Engineer: What surface does the binder cover on this Rrf2 family transcriptional regulator from Bacillota?

The target sequence is MQISSRFTIAVHIFACIDTFETQYKITSEFLASSIQVNPVVIRKILSQLKANGLITVQRGSGGASMAKPLEKITFLDIYRAVECIGHGELFHFHENPNAECPVGRNIHNVLDGRLKQIQDALENELARISLADVMEDTRYYIAKEKKKGLDTLR

The starting 68-residue minibinder is DDDEEDDEVLGMLDLEFALEKRFPGVSDDDMNAGMRIFMRLYEAAEGDDERRAVARAARRYFRRLANQ

In silico complex, binder last:
């Protein structure tokens, strides 16, 4: 299992909801069978998605559903939901550069703006990609398999 | 006494989230094994009284594991 895969697992969860919700309850067990990762990771990600208003949970034995339209959910929303604790930054600055050294006391002045620019570029690109586009691609590839007569498991 | 934590019947995923939050000391393997058992029972339950009973049994089970 790879903790760093949280983003792609979250997108896979949304793809299962969009594809199967009218046919199946989208439970943690259902998702674990498709994604093939430790169910603890699935439950953690589902909890984060709910806490951030991206999914809802049905009462009783029901499963997960979308909380808002696909075009209103961006890759940035997902990224922030699942990487919100310490993992959203590309770079981690080393601590306590030596203030008695002219390089050490100035290295933040040299690097902070450049690192912020790179981080902002990542987040700007994530904000441009919606789940509507991604789910259209998902449906395209599933439909392509059916036209070729491939066996589909779901 | 622990049978009276919450009379509200949670959705199945919400119960899963609540159990993980309440018992963070239970190992991943034990949590997964217990979840599989109790969520199958929860899904099969017929009505809110039976769901409450399953939820109480799940809480007792995980509390016992957490105290080992």

Analyst: It covers the target helices carrying S28, E29 and P39 through K50, strand residues V57 and A64, and the loop from Q58 to G63. The binder's first two helices supply most of the contacts, and its third reaches that loop. All structures and binding outcomes here are computed predictions, with nothing measured.

Engineer: The first trial changes the binder's second helix, N to H at position 32 and R to L at position 36. What happens?

Analyst: It comes out far behind the start in the prediction. Binder N32 originally hydrogen bonds to target N38, R43 and the V40 backbone, while binder R36 forms a salt bridge with target E29. Histidine may fit that network poorly, and leucine cannot hydrogen bond through its side chain. The variant has no reliable placement, so these explanations are inferences.

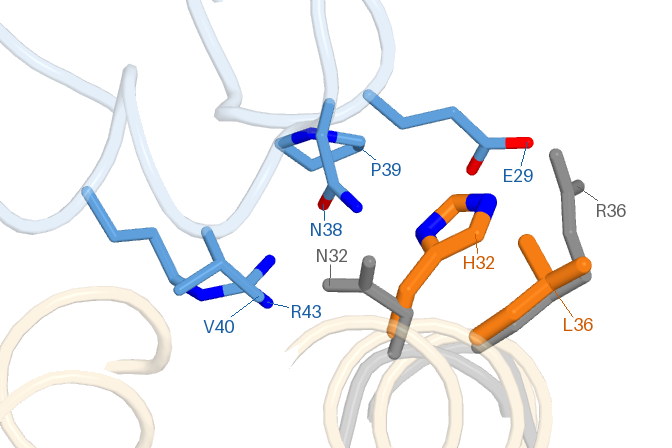
N to H at position 32 and R to L at position 36 near target E29, N38 and R43, with old side chains gray, new ones orange and target residues blue. Only one of the repeated predictions is pictured each time, with dashes for its possible hydrogen bonds; the text counts only contacts that most of the models share.

Engineer: What about V to D at position 9 and L to I at position 13?

Analyst: That is a large predicted loss, with no dependable pose. Binder V9, in a loop, only grazes target R59, but first-helix L13 nestles against target S28, V57, G63 and A64. Isoleucine branches closer to the backbone and might fit badly, though the added charge could also matter.

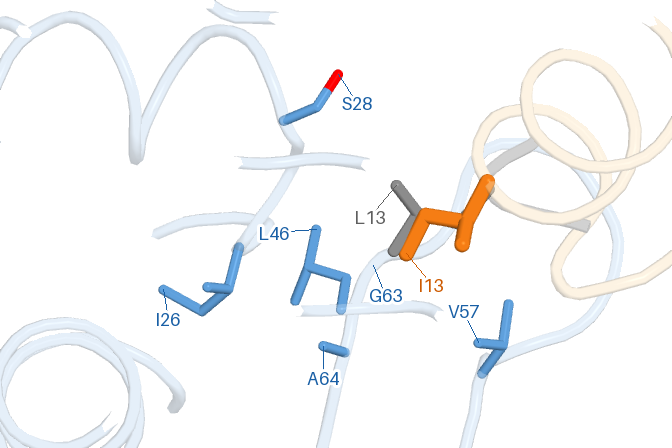
L to I at position 13, overlaid on the earlier pose near target S28, V57 and A64.

Engineer: And G to S at position 11, M to K at position 12 and M to F at position 31?

Analyst: Together they make a much poorer predicted binder, its position unresolved. Binder G11 and M31 have only glancing contacts, whereas M12 lies against target T27 and S61 and shares a backbone hydrogen bond with G60. Lysine's charge may disturb that packing.

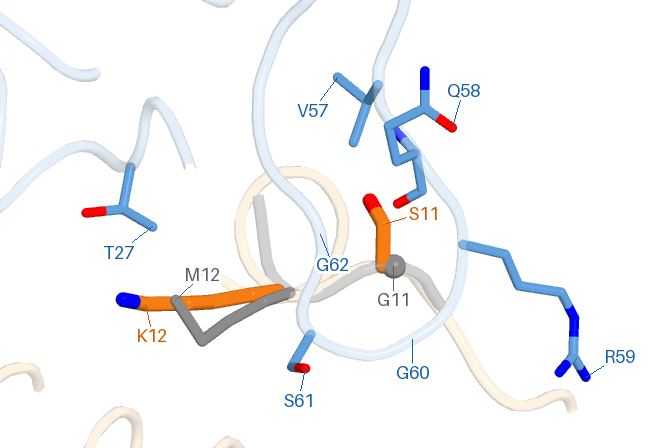
M to K at position 12 and G to S at position 11, overlaid on the earlier pose near target T27 and Q58 through S61.

Engineer: Next come E to M at position 20, D to N at position 48 and R to I at position 51.

Analyst: They are predicted to impair binding severely, leaving the docking uncertain. Salt bridges from binder E20 to target R43 and from binder D48 to target R59 become impossible, while binder R51 only skims the target loop to begin with. No single mutation can be blamed.

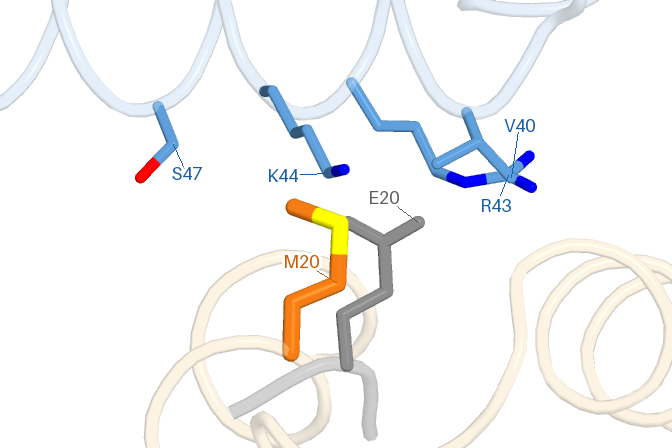
E to M at position 20 near target V40 and R43.

Engineer: How do D to R at position 28 and R to F at position 36 fare?

Analyst: The pair falls far behind in the prediction, without a trustworthy pose. Binder D28 rests on target V40, and an arginine there could be repelled by nearby target R43. Phenylalanine offers no polar partner for target E29.

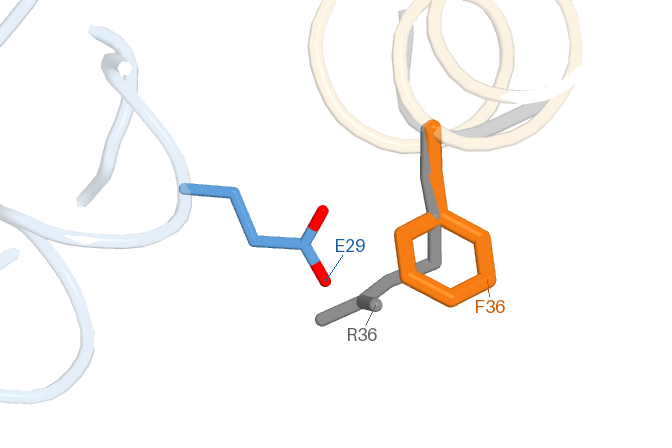
R to F at position 36, overlaid on the earlier pose beside target E29.

Engineer: Suppose G to S at position 11 accompanies L to K at position 13.

Analyst: The predicted loss is large, and the binder's placement is unclear. The serine replaces a loop residue with little contact, but the lysine brings charge to the patch around target V57 and A64, which plausibly prefers a hydrocarbon.

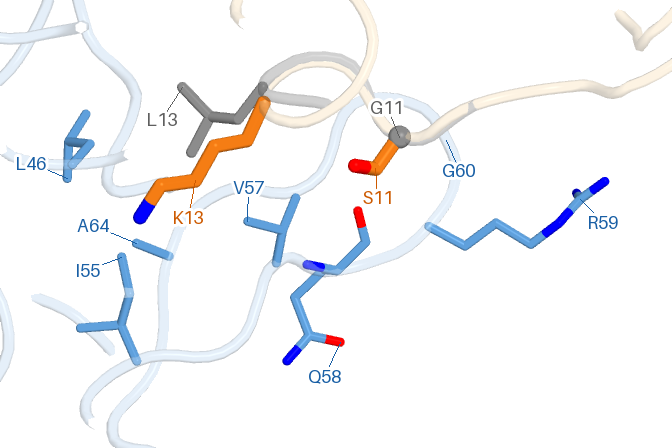
L to K at position 13 and G to S at position 11, overlaid on the earlier pose near target V57, G60 and A64.

Engineer: What follows from D to F at position 14 and D to V at position 28?

Analyst: A far poorer predicted binder, with no settled pose. Binder D14 pairs with target K50 and touches V57, and binder D28 touches target V40. Hydrophobic replacements might seem suited to valines, but they remove acids from a positively charged surface.

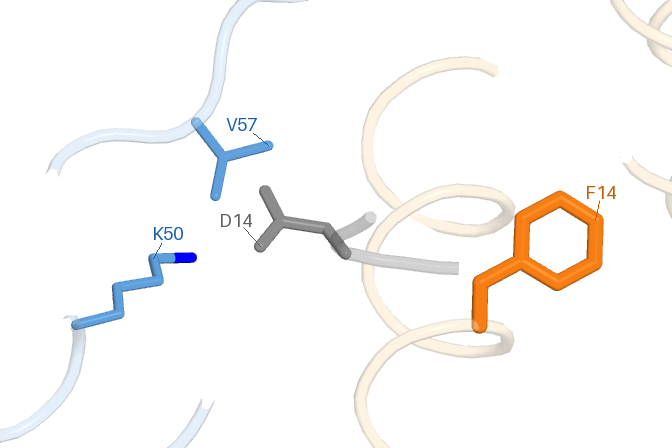
D to F at position 14, overlaid on the earlier pose near target K50 and V57.

Engineer: Consider L to I at position 10, M to Q at position 12 and E to Q at position 16.

Analyst: This trial comes out behind in the prediction, and its pose is doubtful. Binder L10 only brushes target G60, M12 packs against the same loop, and E16 hydrogen bonds to target S28 while lying on R43. The glutamines may weaken both the packing and the attraction to that arginine.

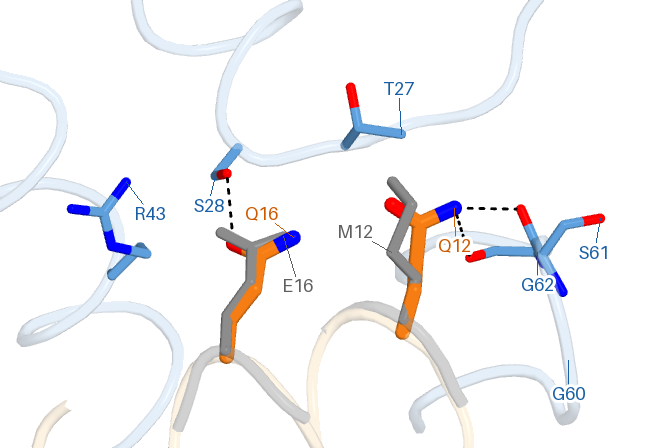
M to Q at position 12 and E to Q at position 16 near target S28, R43 and S61.

Engineer: And L to F at position 13 with E to S at position 16?

Analyst: Binding is predicted to be greatly impaired, with no clear arrangement. Phenylalanine may crowd the space beside target V57 and A64, and serine may be too short to reach target S28. The start remains the running best.

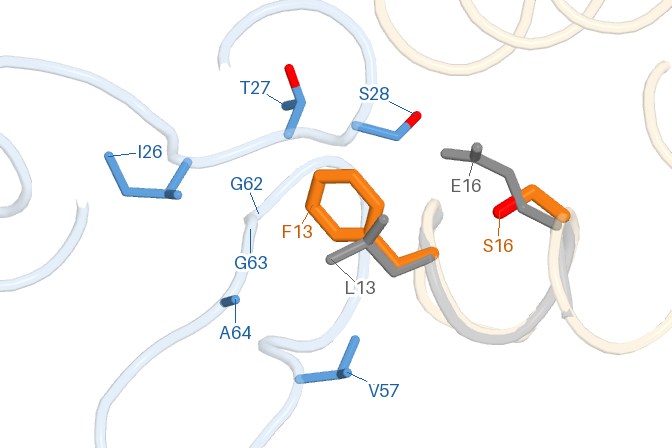
L to F at position 13 and E to S at position 16, overlaid on the earlier pose near target S28, V57 and A64.

Engineer: What about E to A at position 20 and R to Y at position 51?

Analyst: That is a predicted gain, and it becomes the running best. Alanine gives up the salt bridge to target R43, but binder E16 now forms one. On the third helix, binder Y51 packs against target G60, as does the unchanged binder Y42. Glycine leaves its backbone exposed, which may suit flat rings, although neither mutation is tested alone.

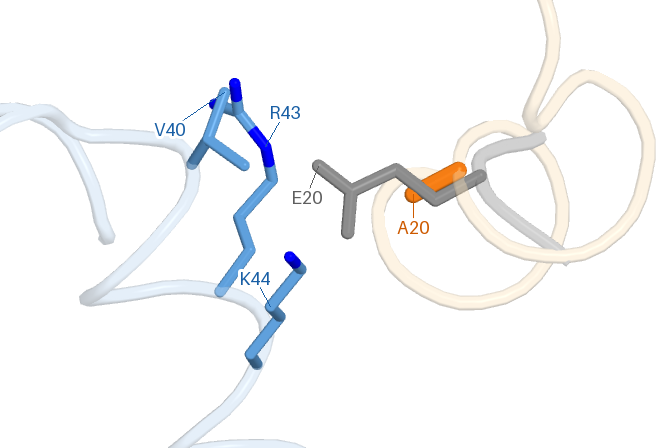
E to A at position 20 near target V40 and R43.

Engineer: On that design, what do G to S at position 11, A to Q at position 20 and M to F at position 31 do?

Analyst: They are predicted to improve binding, and all carry forward. Binder S11 turns a glancing contact into a hydrogen bond with the target Q58 backbone. Binder Q20 reaches where alanine does not, hydrogen bonding to target R43 and the V40 backbone, and binder F31 packs on R43. Binder L10 also gains a backbone bond to target G60, while some packing by binder L13, D14 and M35 drops away.

The credit is shared. Since S11 and F31 are tolerated here, suspicion for their earlier losses shifts toward the accompanying lysines, though the background differs.

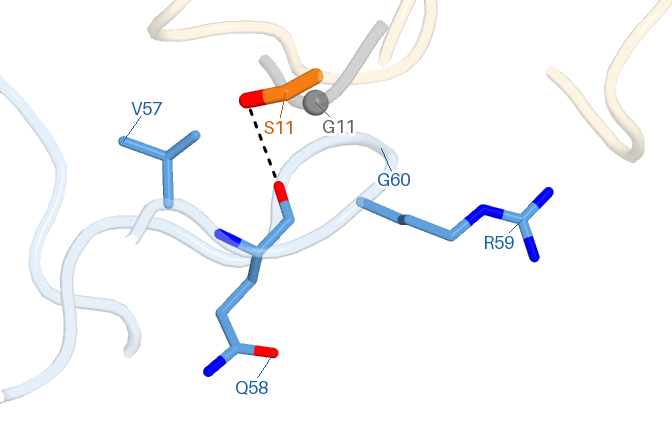
G to S at position 11 beside target V57 through G60.

Engineer: Then G to S at position 25 and R to H at position 36?

Analyst: This better predicted binder becomes the running best. Binder position 25, in a loop, has no lasting target contact either way. Binder H36 replaces the salt bridge to target E29 with a hydrogen bond, and binder R40 regains its own bridge to E29. Unlike leucine or phenylalanine, histidine keeps a polar partner there, which may matter, but the serine could contribute indirectly.

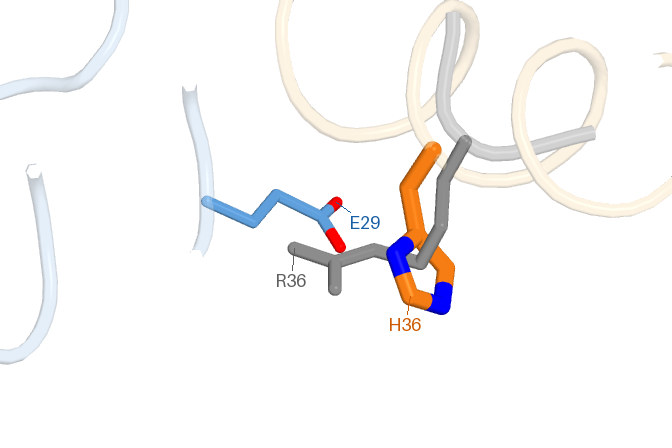
R to H at position 36 beside target E29.

Engineer: How about D to N at position 14 and R to G at position 40?

Analyst: They come out behind the running best in the prediction. Binder N14 touches target V57 and hydrogen bonds to K50, but the salt bridge is gone, and binder G40 loses the bridge to target E29. Binder F17 also leaves target V57, and binder D28 loses its bond to target N38. Weaker charge pairing or a glycine-loosened helix could be responsible.

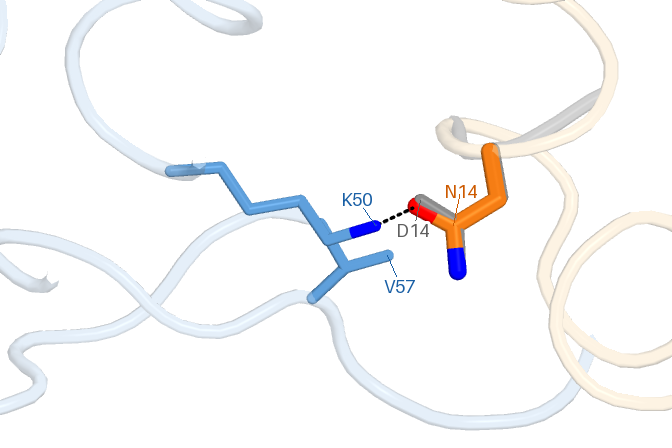
D to N at position 14 near target K50 and V57.

Engineer: Take L to Q at position 13, N to A at position 32 and M to R at position 39.

Analyst: The result is a large predicted loss and an unreliable pose. Glutamine puts a polar group against target V57 and A64, and alanine cannot keep the side-chain bonds to target N38 and R43. Binder M39 packs on target E29, so arginine looks complementary, but any benefit is hidden.

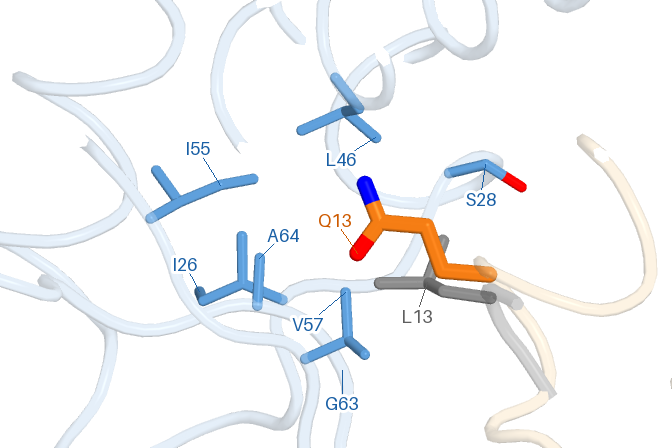
L to Q at position 13, overlaid on the earlier pose near target V57, G63 and A64.

Engineer: What of M to P at position 39 and Y to G at position 51?

Analyst: That variant lands far behind in the prediction and cannot be placed with confidence. It removes the side chains lying on target E29 and G60, and both proline and glycine tend to destabilize helices, so the fold itself may suffer.

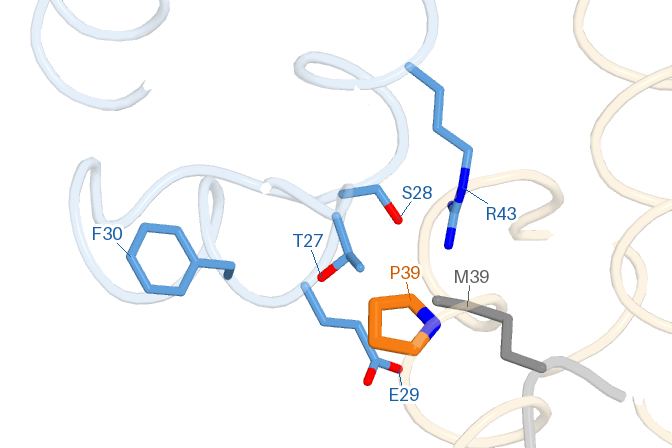
M to P at position 39, overlaid on the earlier pose near target E29 and R43.

Engineer: And L to D at position 10 with F to D at position 17?

Analyst: They are predicted to impair binding heavily, with no convincing pose. Binder L10 meets target G60 through its backbone, which aspartate could in principle preserve. Binder F17 covers target R43, L46, S47 and V57, so a short acid there probably sacrifices substantial packing.

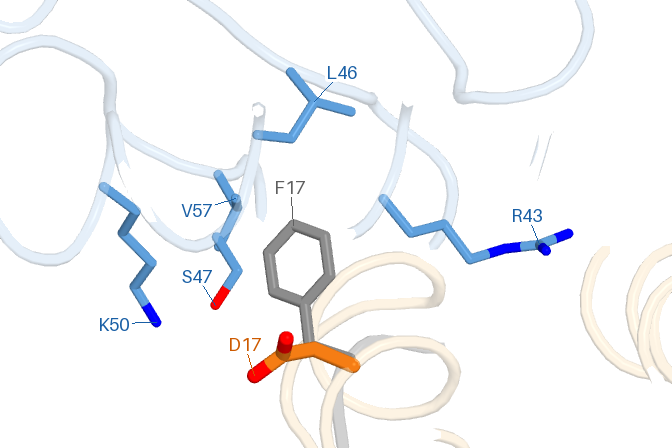
F to D at position 17, overlaid on the earlier pose near target R43, L46 and V57.

Engineer: Which design is best overall?

Analyst: The one carrying S11, Q20, S25, F31, H36 and Y51, a far better predicted binder than the start, with a confidently modelled interface.

Its sequence is DDDEEDDEVLSMLDLEFALQKRFPSVSDDDFNAGMHIFMRLYEAAEGDDEYRAVARAARRYFRRLANQ

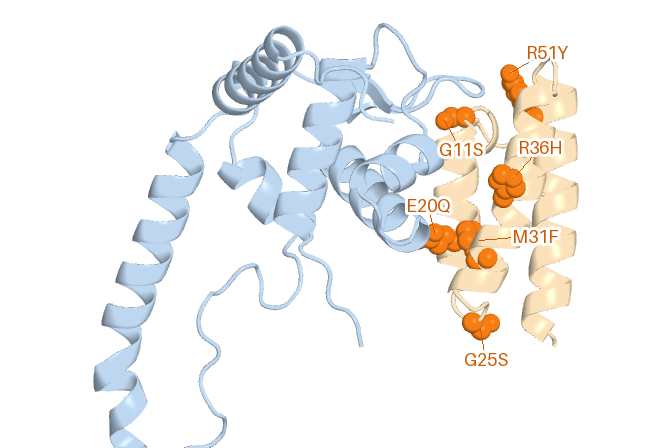
The final complex, with the target pale blue, the binder pale orange and side chains that differ from the start as orange spheres.

Engineer: So what does this target want from a binder?

Analyst: With the caution that every trial combines mutations, the predictions favor binder L13 and F17 on the hydrophobic patch around target V57. They favor surrounding target R43 with an acid at binder position 16, amides at 20 and 32, and nonpolar packing at 31 and 35. Target K50 and R59 pair with binder D14 and D48, binder D28 bonds to target N38, and target E29 suits hydrogen bond donors at 36 and 40. The target's G60 loop takes hydrogen bonds from binder positions 10 through 12 and aromatic packing from Y42 and Y51.

The predictions disfavor combinations that reshape L13, put charge at binder positions 12, 13 or 17, strip the polar groups from 32 or 36, neutralize D14, or place proline or glycine in the contacting helices.